# Designing a minibinder against glutathione transferase

The target is a glutathione transferase from Mesangiospermae.

Target sequence: MIPIDLSVGAHKQPAFLAKQPFGQVPVLEDGDVTLFESRAIASYVSYKYKDQGTDLLRRGNINETALVGVWADVESQQYNPPISTIVYELVIKGMYGMTTDQAVVDAQSEKLGNVLDVYEARLTENKYLAGNFYSLADQNHIPYTFFLMKTPLASLINSRPHVKAWWEDISSRPSFQKVLANANV

Starting minibinder: GSFEYVIDPSEENGEQKLKETITLSGEFSEEAVRRIDRAEMDALNEAILLFEVPVTEIKRVVFSVSN

All structures and binding changes here are computed predictions, not measurements.

## The binder's helix and the loop that follows it

Is R35→N/L49→Y predicted to make the starting design, our first template, bind the target better?

Prediction: No, it binds worse. In the template, binder R35 sits near the like charge of target K12, and binder L49 rests against target A42 and V45. The variant cannot be placed reliably, so its contacts are unknown. Removing a repulsion ought to help, which casts suspicion on the bulky, hydroxyl-bearing tyrosine, but neither mutation is tested alone.

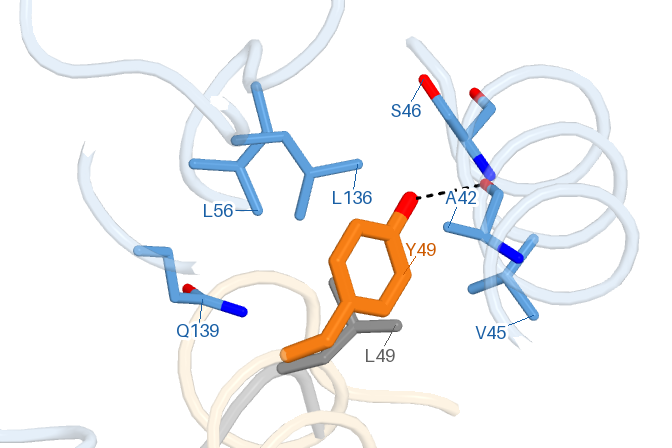
L49→Y beside target A42, V45, S46, L56, L136 and Q139, with the old side chain gray, the new one orange and target residues blue. Here and below, any dashes link polar atoms that lie close in one sampled model; the discussion ignores those that don't recur across predictions.

Should we expect E40→R/A47→F/L49→F to leave binding intact, or change it?

Prediction: Leave it intact. Binder position 40 only grazes the target with either charge, and F47 meets target V179 as the alanine does. Binder F49 keeps target A42 and V45 and adds L56, while binder V53 loses its own contact with that leucine. An aromatic ring seems tolerable at 49 in this combination, but the template stays.

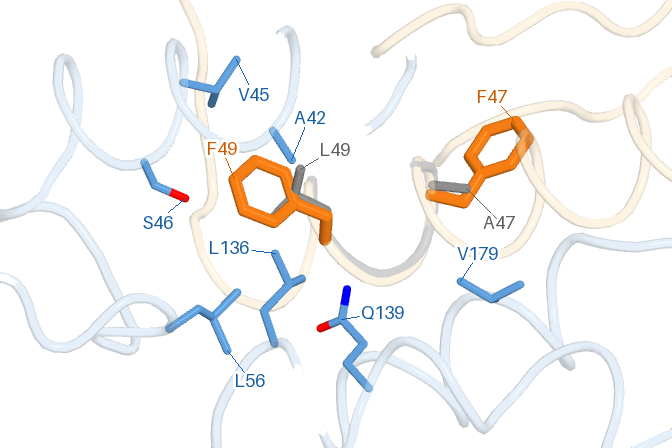
L49→F and A47→F, with target residues including A42, V45, L56 and V179.

How is the V53→Y variant expected to fare against the template?

Prediction: It fares better. Just past the binder's helix, V53 touches target Y49 and L56. Tyrosine keeps both, reaches target V45, S46, G53 and T54, and hydrogen bonds to the T54 backbone. The binder shifts, and its N45 gains hydrogen bonding to target Q139. The ring probably fills space that valine leaves open. This variant becomes the template.

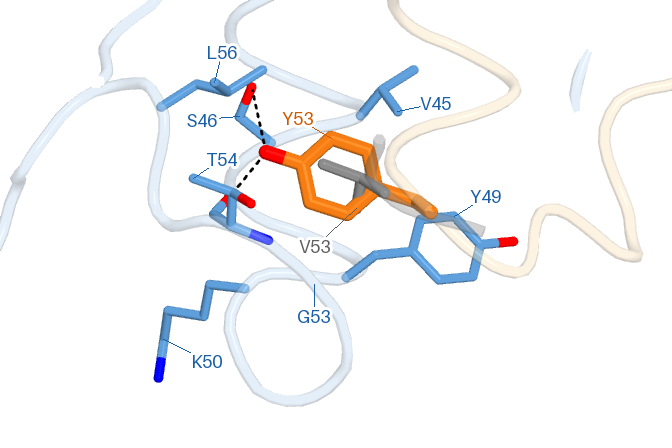
V53→Y among target V45, S46, Y49, K50, G53, T54 and L56.

## The strands and the length of the helix

If the binder carries I22→V, does its predicted binding get stronger?

Prediction: No, it stays about the same. Neither side chain at this position in the binder's second strand holds a lasting contact with the target, which may be why losing a methyl group matters little. The binder does move, and its D37 loses a hydrogen bond to target Y144 at no evident cost. The template keeps I22.

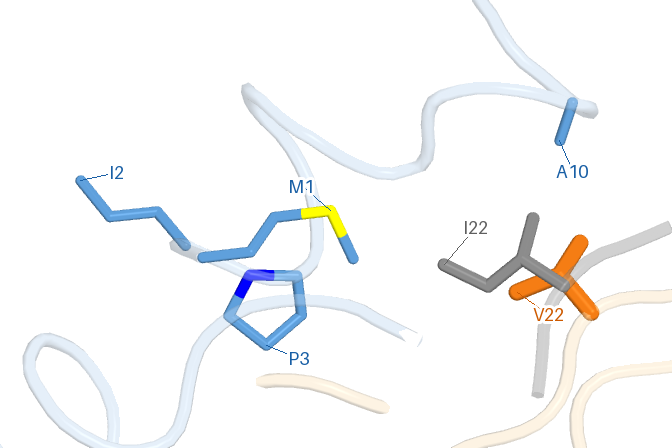
I22→V, shown with target M1, I2, P3 and A10.

Would the F51→S/E52→N variant be expected to bind better or worse than the template?

Prediction: Worse. At the end of the binder's helix, F51 lies against target S175, K178 and V179, whereas serine reaches only S175. Binder E52 hydrogen bonds to target T54 and S175 and forms a salt bridge with R173; asparagine trades these for a hydrogen bond to target Q139. Either the lost nonpolar surface or the lost polar network could be responsible.

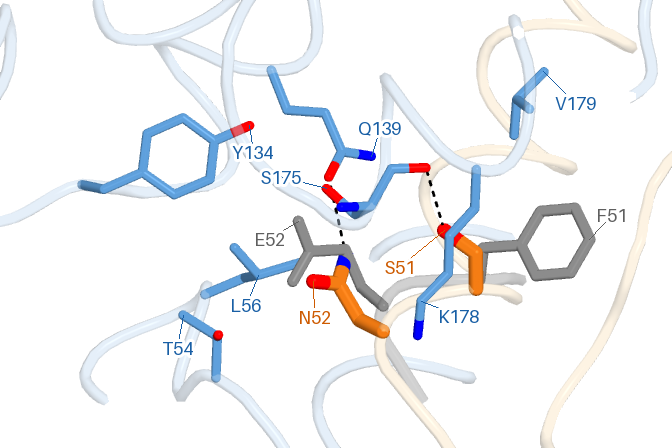
E52→N and F51→S, with target residues including T54, Q139, S175, K178 and V179.

Is F3→I/E20→N/R38→I modelled as a stronger or weaker binder than the template?

Prediction: Weaker. In the binder's strands, position 3 has no lasting target contact either way, and N20 settles against target A183, which E20 only brushes. On the helix, binder R38 hydrogen bonds to target N80, while isoleucine merely skims target Y144. The bond from binder N45 to the target Q139 side chain also goes. These polar losses are plausible causes.

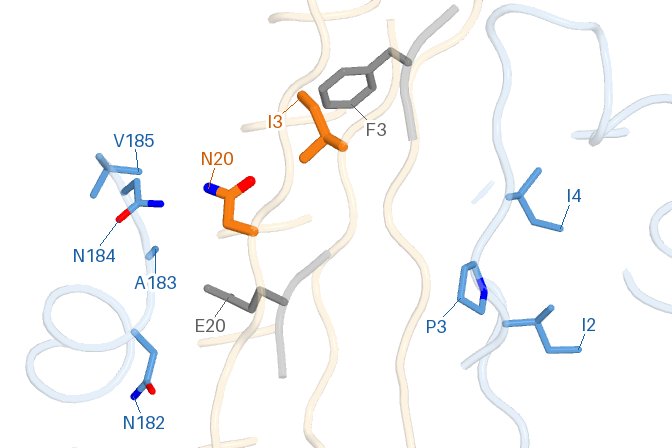
E20→N and F3→I, with target I2, P3, I4 and N182 through V185.

## The helix, the loop and the strand beyond

Does D37→Q/E46→M/Y53→L improve predicted binding?

Prediction: Yes, binding goes up greatly. Binder D37 touches target I92 and hydrogen bonds to Y144. The longer, neutral glutamine lies against target Y88, I92 and Y144 and bonds to the S84 backbone. Binder M46 meets target L6, where E46 only grazes target L28 and I41. Binder L53 covers less than tyrosine but holds target V45, S46 and Y49, with a backbone bond to G53.

Removing acidic groups near nonpolar surfaces may make burial easier, though the binder also shifts and no mutation can be credited alone. All three enter the template.

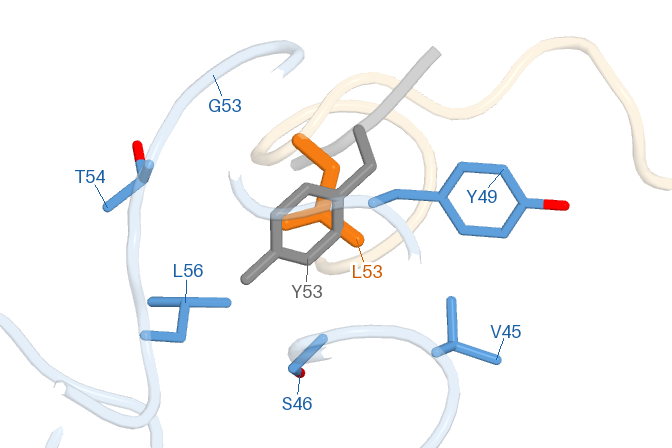
Y53→L among target V45, S46, Y49, G53, T54 and L56.

Should we expect R38→H/L53→Y/R60→M to preserve binding, or change it?

Prediction: Change it, for the worse. Binder H38 hydrogen bonds to target Y144, which R38 now hardly reaches. Binder Y53 regains target T54 and L56, and loop position 60 exchanges faint contact with target D5 and L6 for packing against M1, P26 and L28. The binder shifts, and its M46 leaves target L6. With so much apparently gained, the contacts do not explain the decline.

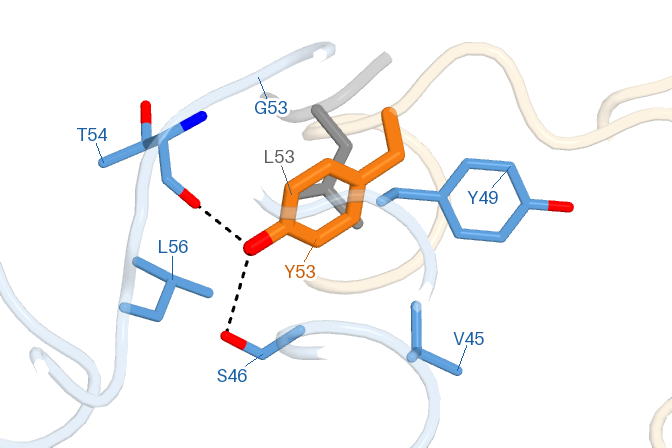
L53→Y beside target V45, S46, Y49, G53, T54 and L56.

How is E57→D/R60→V predicted to fare beside the template?

Prediction: It fares worse. In the binder's loop, E57 leans on target Y49, and the shorter aspartate hydrogen bonds to it instead. Position 60 stays marginal, now brushing target M1. Binder M46 and V61 both lose target L6, so the cost may lie in packing away from the mutated sites.

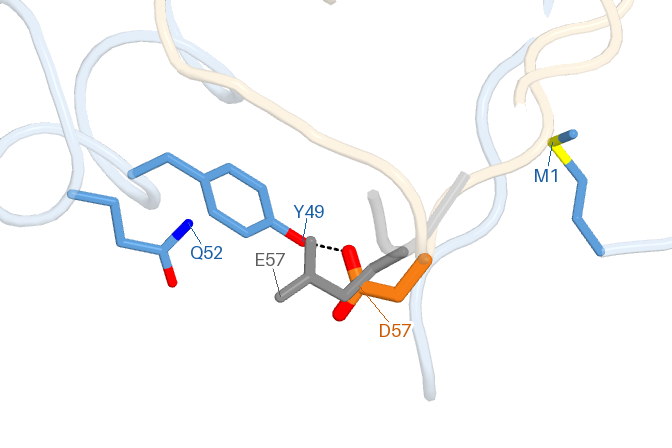
E57→D with target M1, Y49 and Q52.

If the binder carries E30→H/K59→Q, is its binding expected to strengthen?

Prediction: No, it weakens instead. Early in the binder's helix, H30 reproduces the glutamate's hydrogen bond to target Y88 and its packing against Y88 and M98. In the loop, binder Q59 bonds to target Y49, where lysine only skims target I4. Nothing local explains the result, although target L6 again loses binder M46 and V61, and binder N45 loses a bond to target Q139.

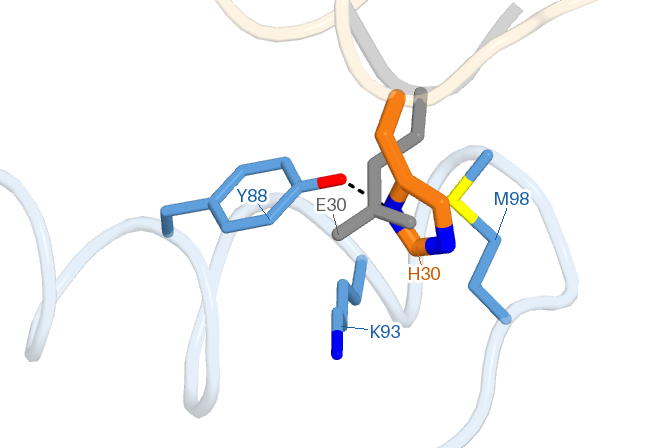
E30→H beside target Y88, K93 and M98.

Would L53→D/E57→W be predicted to bind better or worse than the template?

Prediction: Far worse. Binder D53 hydrogen bonds to the backbone of target T54 but gives up the leucine's packing against target V45, S46 and Y49. Binder W57 keeps target Y49 and spreads onto P3, I4 and V45. A charged group is costly to strip of water, so aspartate on this largely nonpolar patch is the likely problem, though the bulky tryptophan may contribute.

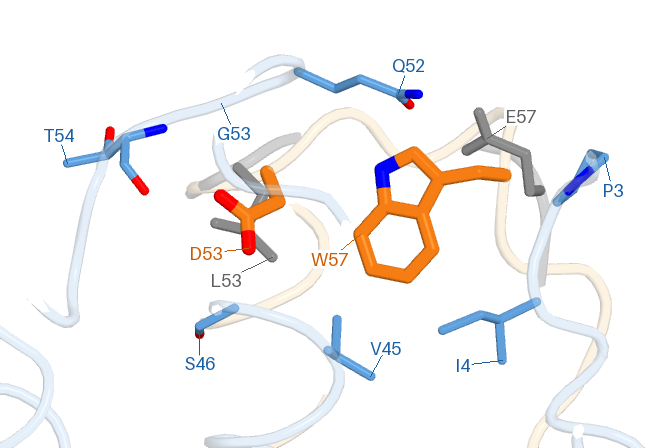
L53→D and E57→W, with target residues including P3, I4, V45, S46 and T54.

## Packing along the strands and helix

Is L24→F/I36→V/F63→G computed to be a stronger or weaker binder than the template?

Prediction: Much weaker. In the binder's second strand, L24 touches target Y96, a contact that phenylalanine fails to keep. Helix position 36 grazes the same tyrosine before and after. In the third strand, binder F63 rests on target P26, while glycine scarcely reaches target V25. Both strands thus lose packing, and a flexible glycine may also destabilize the binder's sheet.

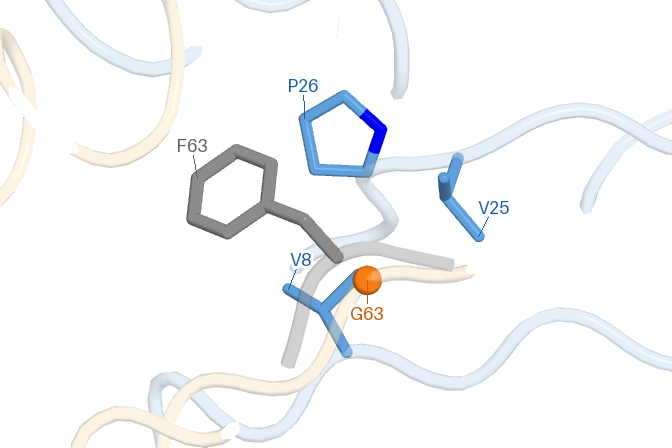
F63→G with target V8, V25 and P26.

Does R38→K/M41→I/V61→H raise predicted binding?

Prediction: No, binding falls sharply. Binder K38 trades the arginine's faint contact with target Y144 for a hydrogen bond to the target V25 backbone. Binder I41 meets target P143, Y144 and F147, just as methionine does, and strand position 61 moves from target L6 to M1. Isoleucine, branched close to the backbone, may suit the helix and this aromatic patch less well, but the contacts leave the size of the drop unexplained.

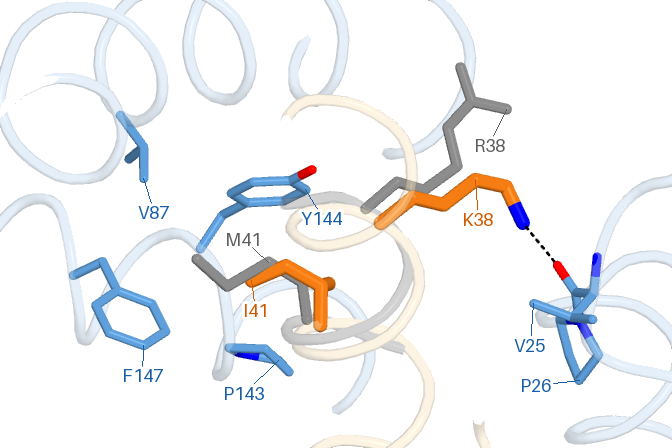
M41→I and R38→K, with target V25, P26, V87, P143, Y144 and F147.

Should we expect E30→I/L49→M/E52→W to leave binding as it is, or change it?

Prediction: Change it, much for the worse. In the template's helix, E30 hydrogen bonds to target Y88, L49 sits against target A42 and V45, and E52 links target T54, S175 and R173. No dependable arrangement emerges for the variant. Isoleucine and tryptophan cannot reproduce a carboxylate's bonds, which is a possible cause, but we have no new contacts to check.

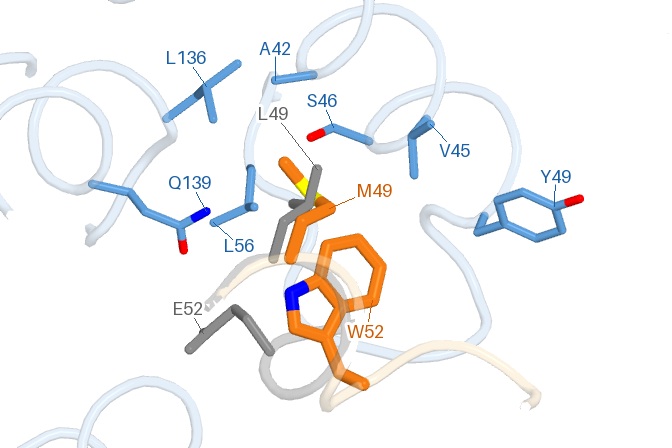
E52→W and L49→M, with target residues including A42, V45, Y49 and L56.

How is V33→F/R60→Q expected to compare with the template?

Prediction: It fares worse. On the binder's helix, V33 touches target Y88 and Y96, whereas phenylalanine meets target Y96 and M98. Binder position 60 stays at the fringe of target D5 and L6. The compact valine may fit the tyrosines better, though an effect of losing R60 cannot be excluded. A new salt bridge from binder R38 to target E37 does not rescue the variant.

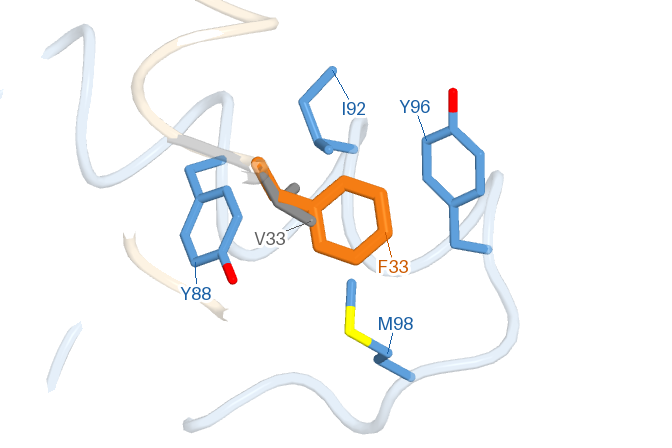
V33→F among target Y88, I92, Y96 and M98.

## The junction of helix and loop

If the binder carries L53→Y/V55→N, does its modelled binding get stronger?

Prediction: Yes, it gets stronger. Binder Y53 keeps the leucine's packing against target V45, S46 and Y49, extends over K50, Q52, G53 and L56, and hydrogen bonds to the T54 backbone. Binder position 55 leaves target Y49 and makes a backbone hydrogen bond with target Q52. As the binder shifts, its T56 takes up contact with target Y49.

The tyrosine's wider reach plausibly helps, but the same mutation loses alongside R38→H/R60→M, so context seems to matter and N55 may share the credit. Both mutations enter the template.

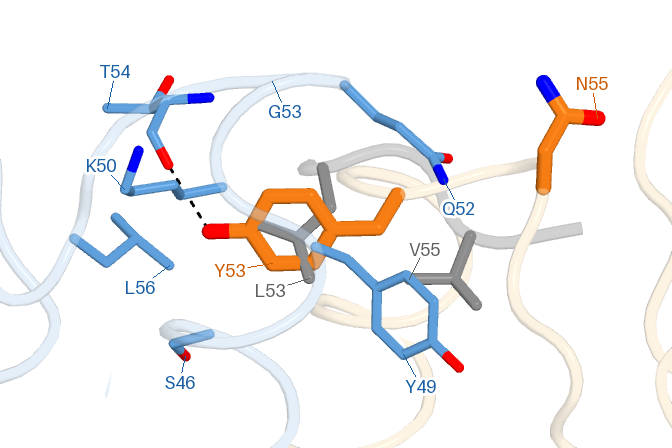
L53→Y and V55→N, with target S46, Y49, K50, Q52, G53, T54 and L56.

Would F51→L/N55→D be expected to bind better or worse than this template?

Prediction: Far worse. Binder L51 retains target S175, K178 and V179 but lacks the phenylalanine's contact with N182. Binder D55 loses the backbone bond to target Q52 and only brushes it. The binder moves, and its E52 loosens its hold on target T54 while gaining a salt bridge to R173. The smaller side chain, the added charge or both may unseat this junction.

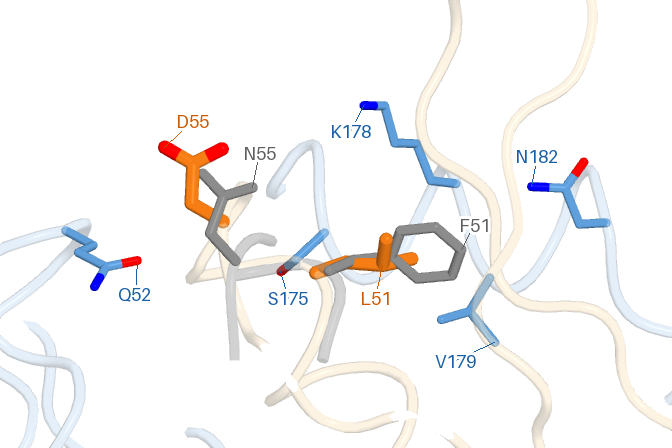
F51→L and N55→D, with target Q52, S175, K178, V179 and N182.

## The whole interface

The best design is the template produced by L53→Y/V55→N. It carries D37→Q/E46→M/V53→Y/V55→N relative to the start, and is predicted to bind far better, with a confidently modelled interface.

Final sequence: GSFEYVIDPSEENGEQKLKETITLSGEFSEEAVRRIQRAEMDALNMAILLFEYPNTEIKRVVFSVSN

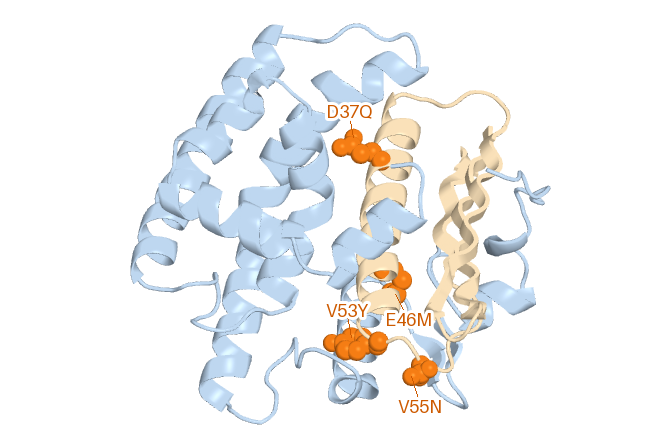
The final complex, with the target pale blue, the binder pale orange and side chains that differ from the start as orange spheres.

What does this target want from a binder? The predictions favor a helix that lays nonpolar side chains along it: binder V33 against target Y88 and Y96, binder M41 against target P143, Y144 and F147, binder I48 and F51 around target S175 and V179, and binder L49 against target A42. Polar side chains complete that face, with binder N45 bonding to target Q139 and N140, and binder E52 to target T54 and S175. Some of these roles rest on modelled contacts alone. Neutral Q37 and M46 are favored in the binder as part of a joint change.

In the binder's loop, the predictions favor a sizeable uncharged residue at 53, where tyrosine over valine is the only gain traced to a single mutation, and N55 pairs well with it. They disfavor combinations that put aspartate at binder 53 or 55, shrink F51, replace E52, or strip strand packing such as binder F63 on target P26. Extra contacts alone are a poor guide, since several variants gain hydrogen bonds or salt bridges and are still predicted to bind worse.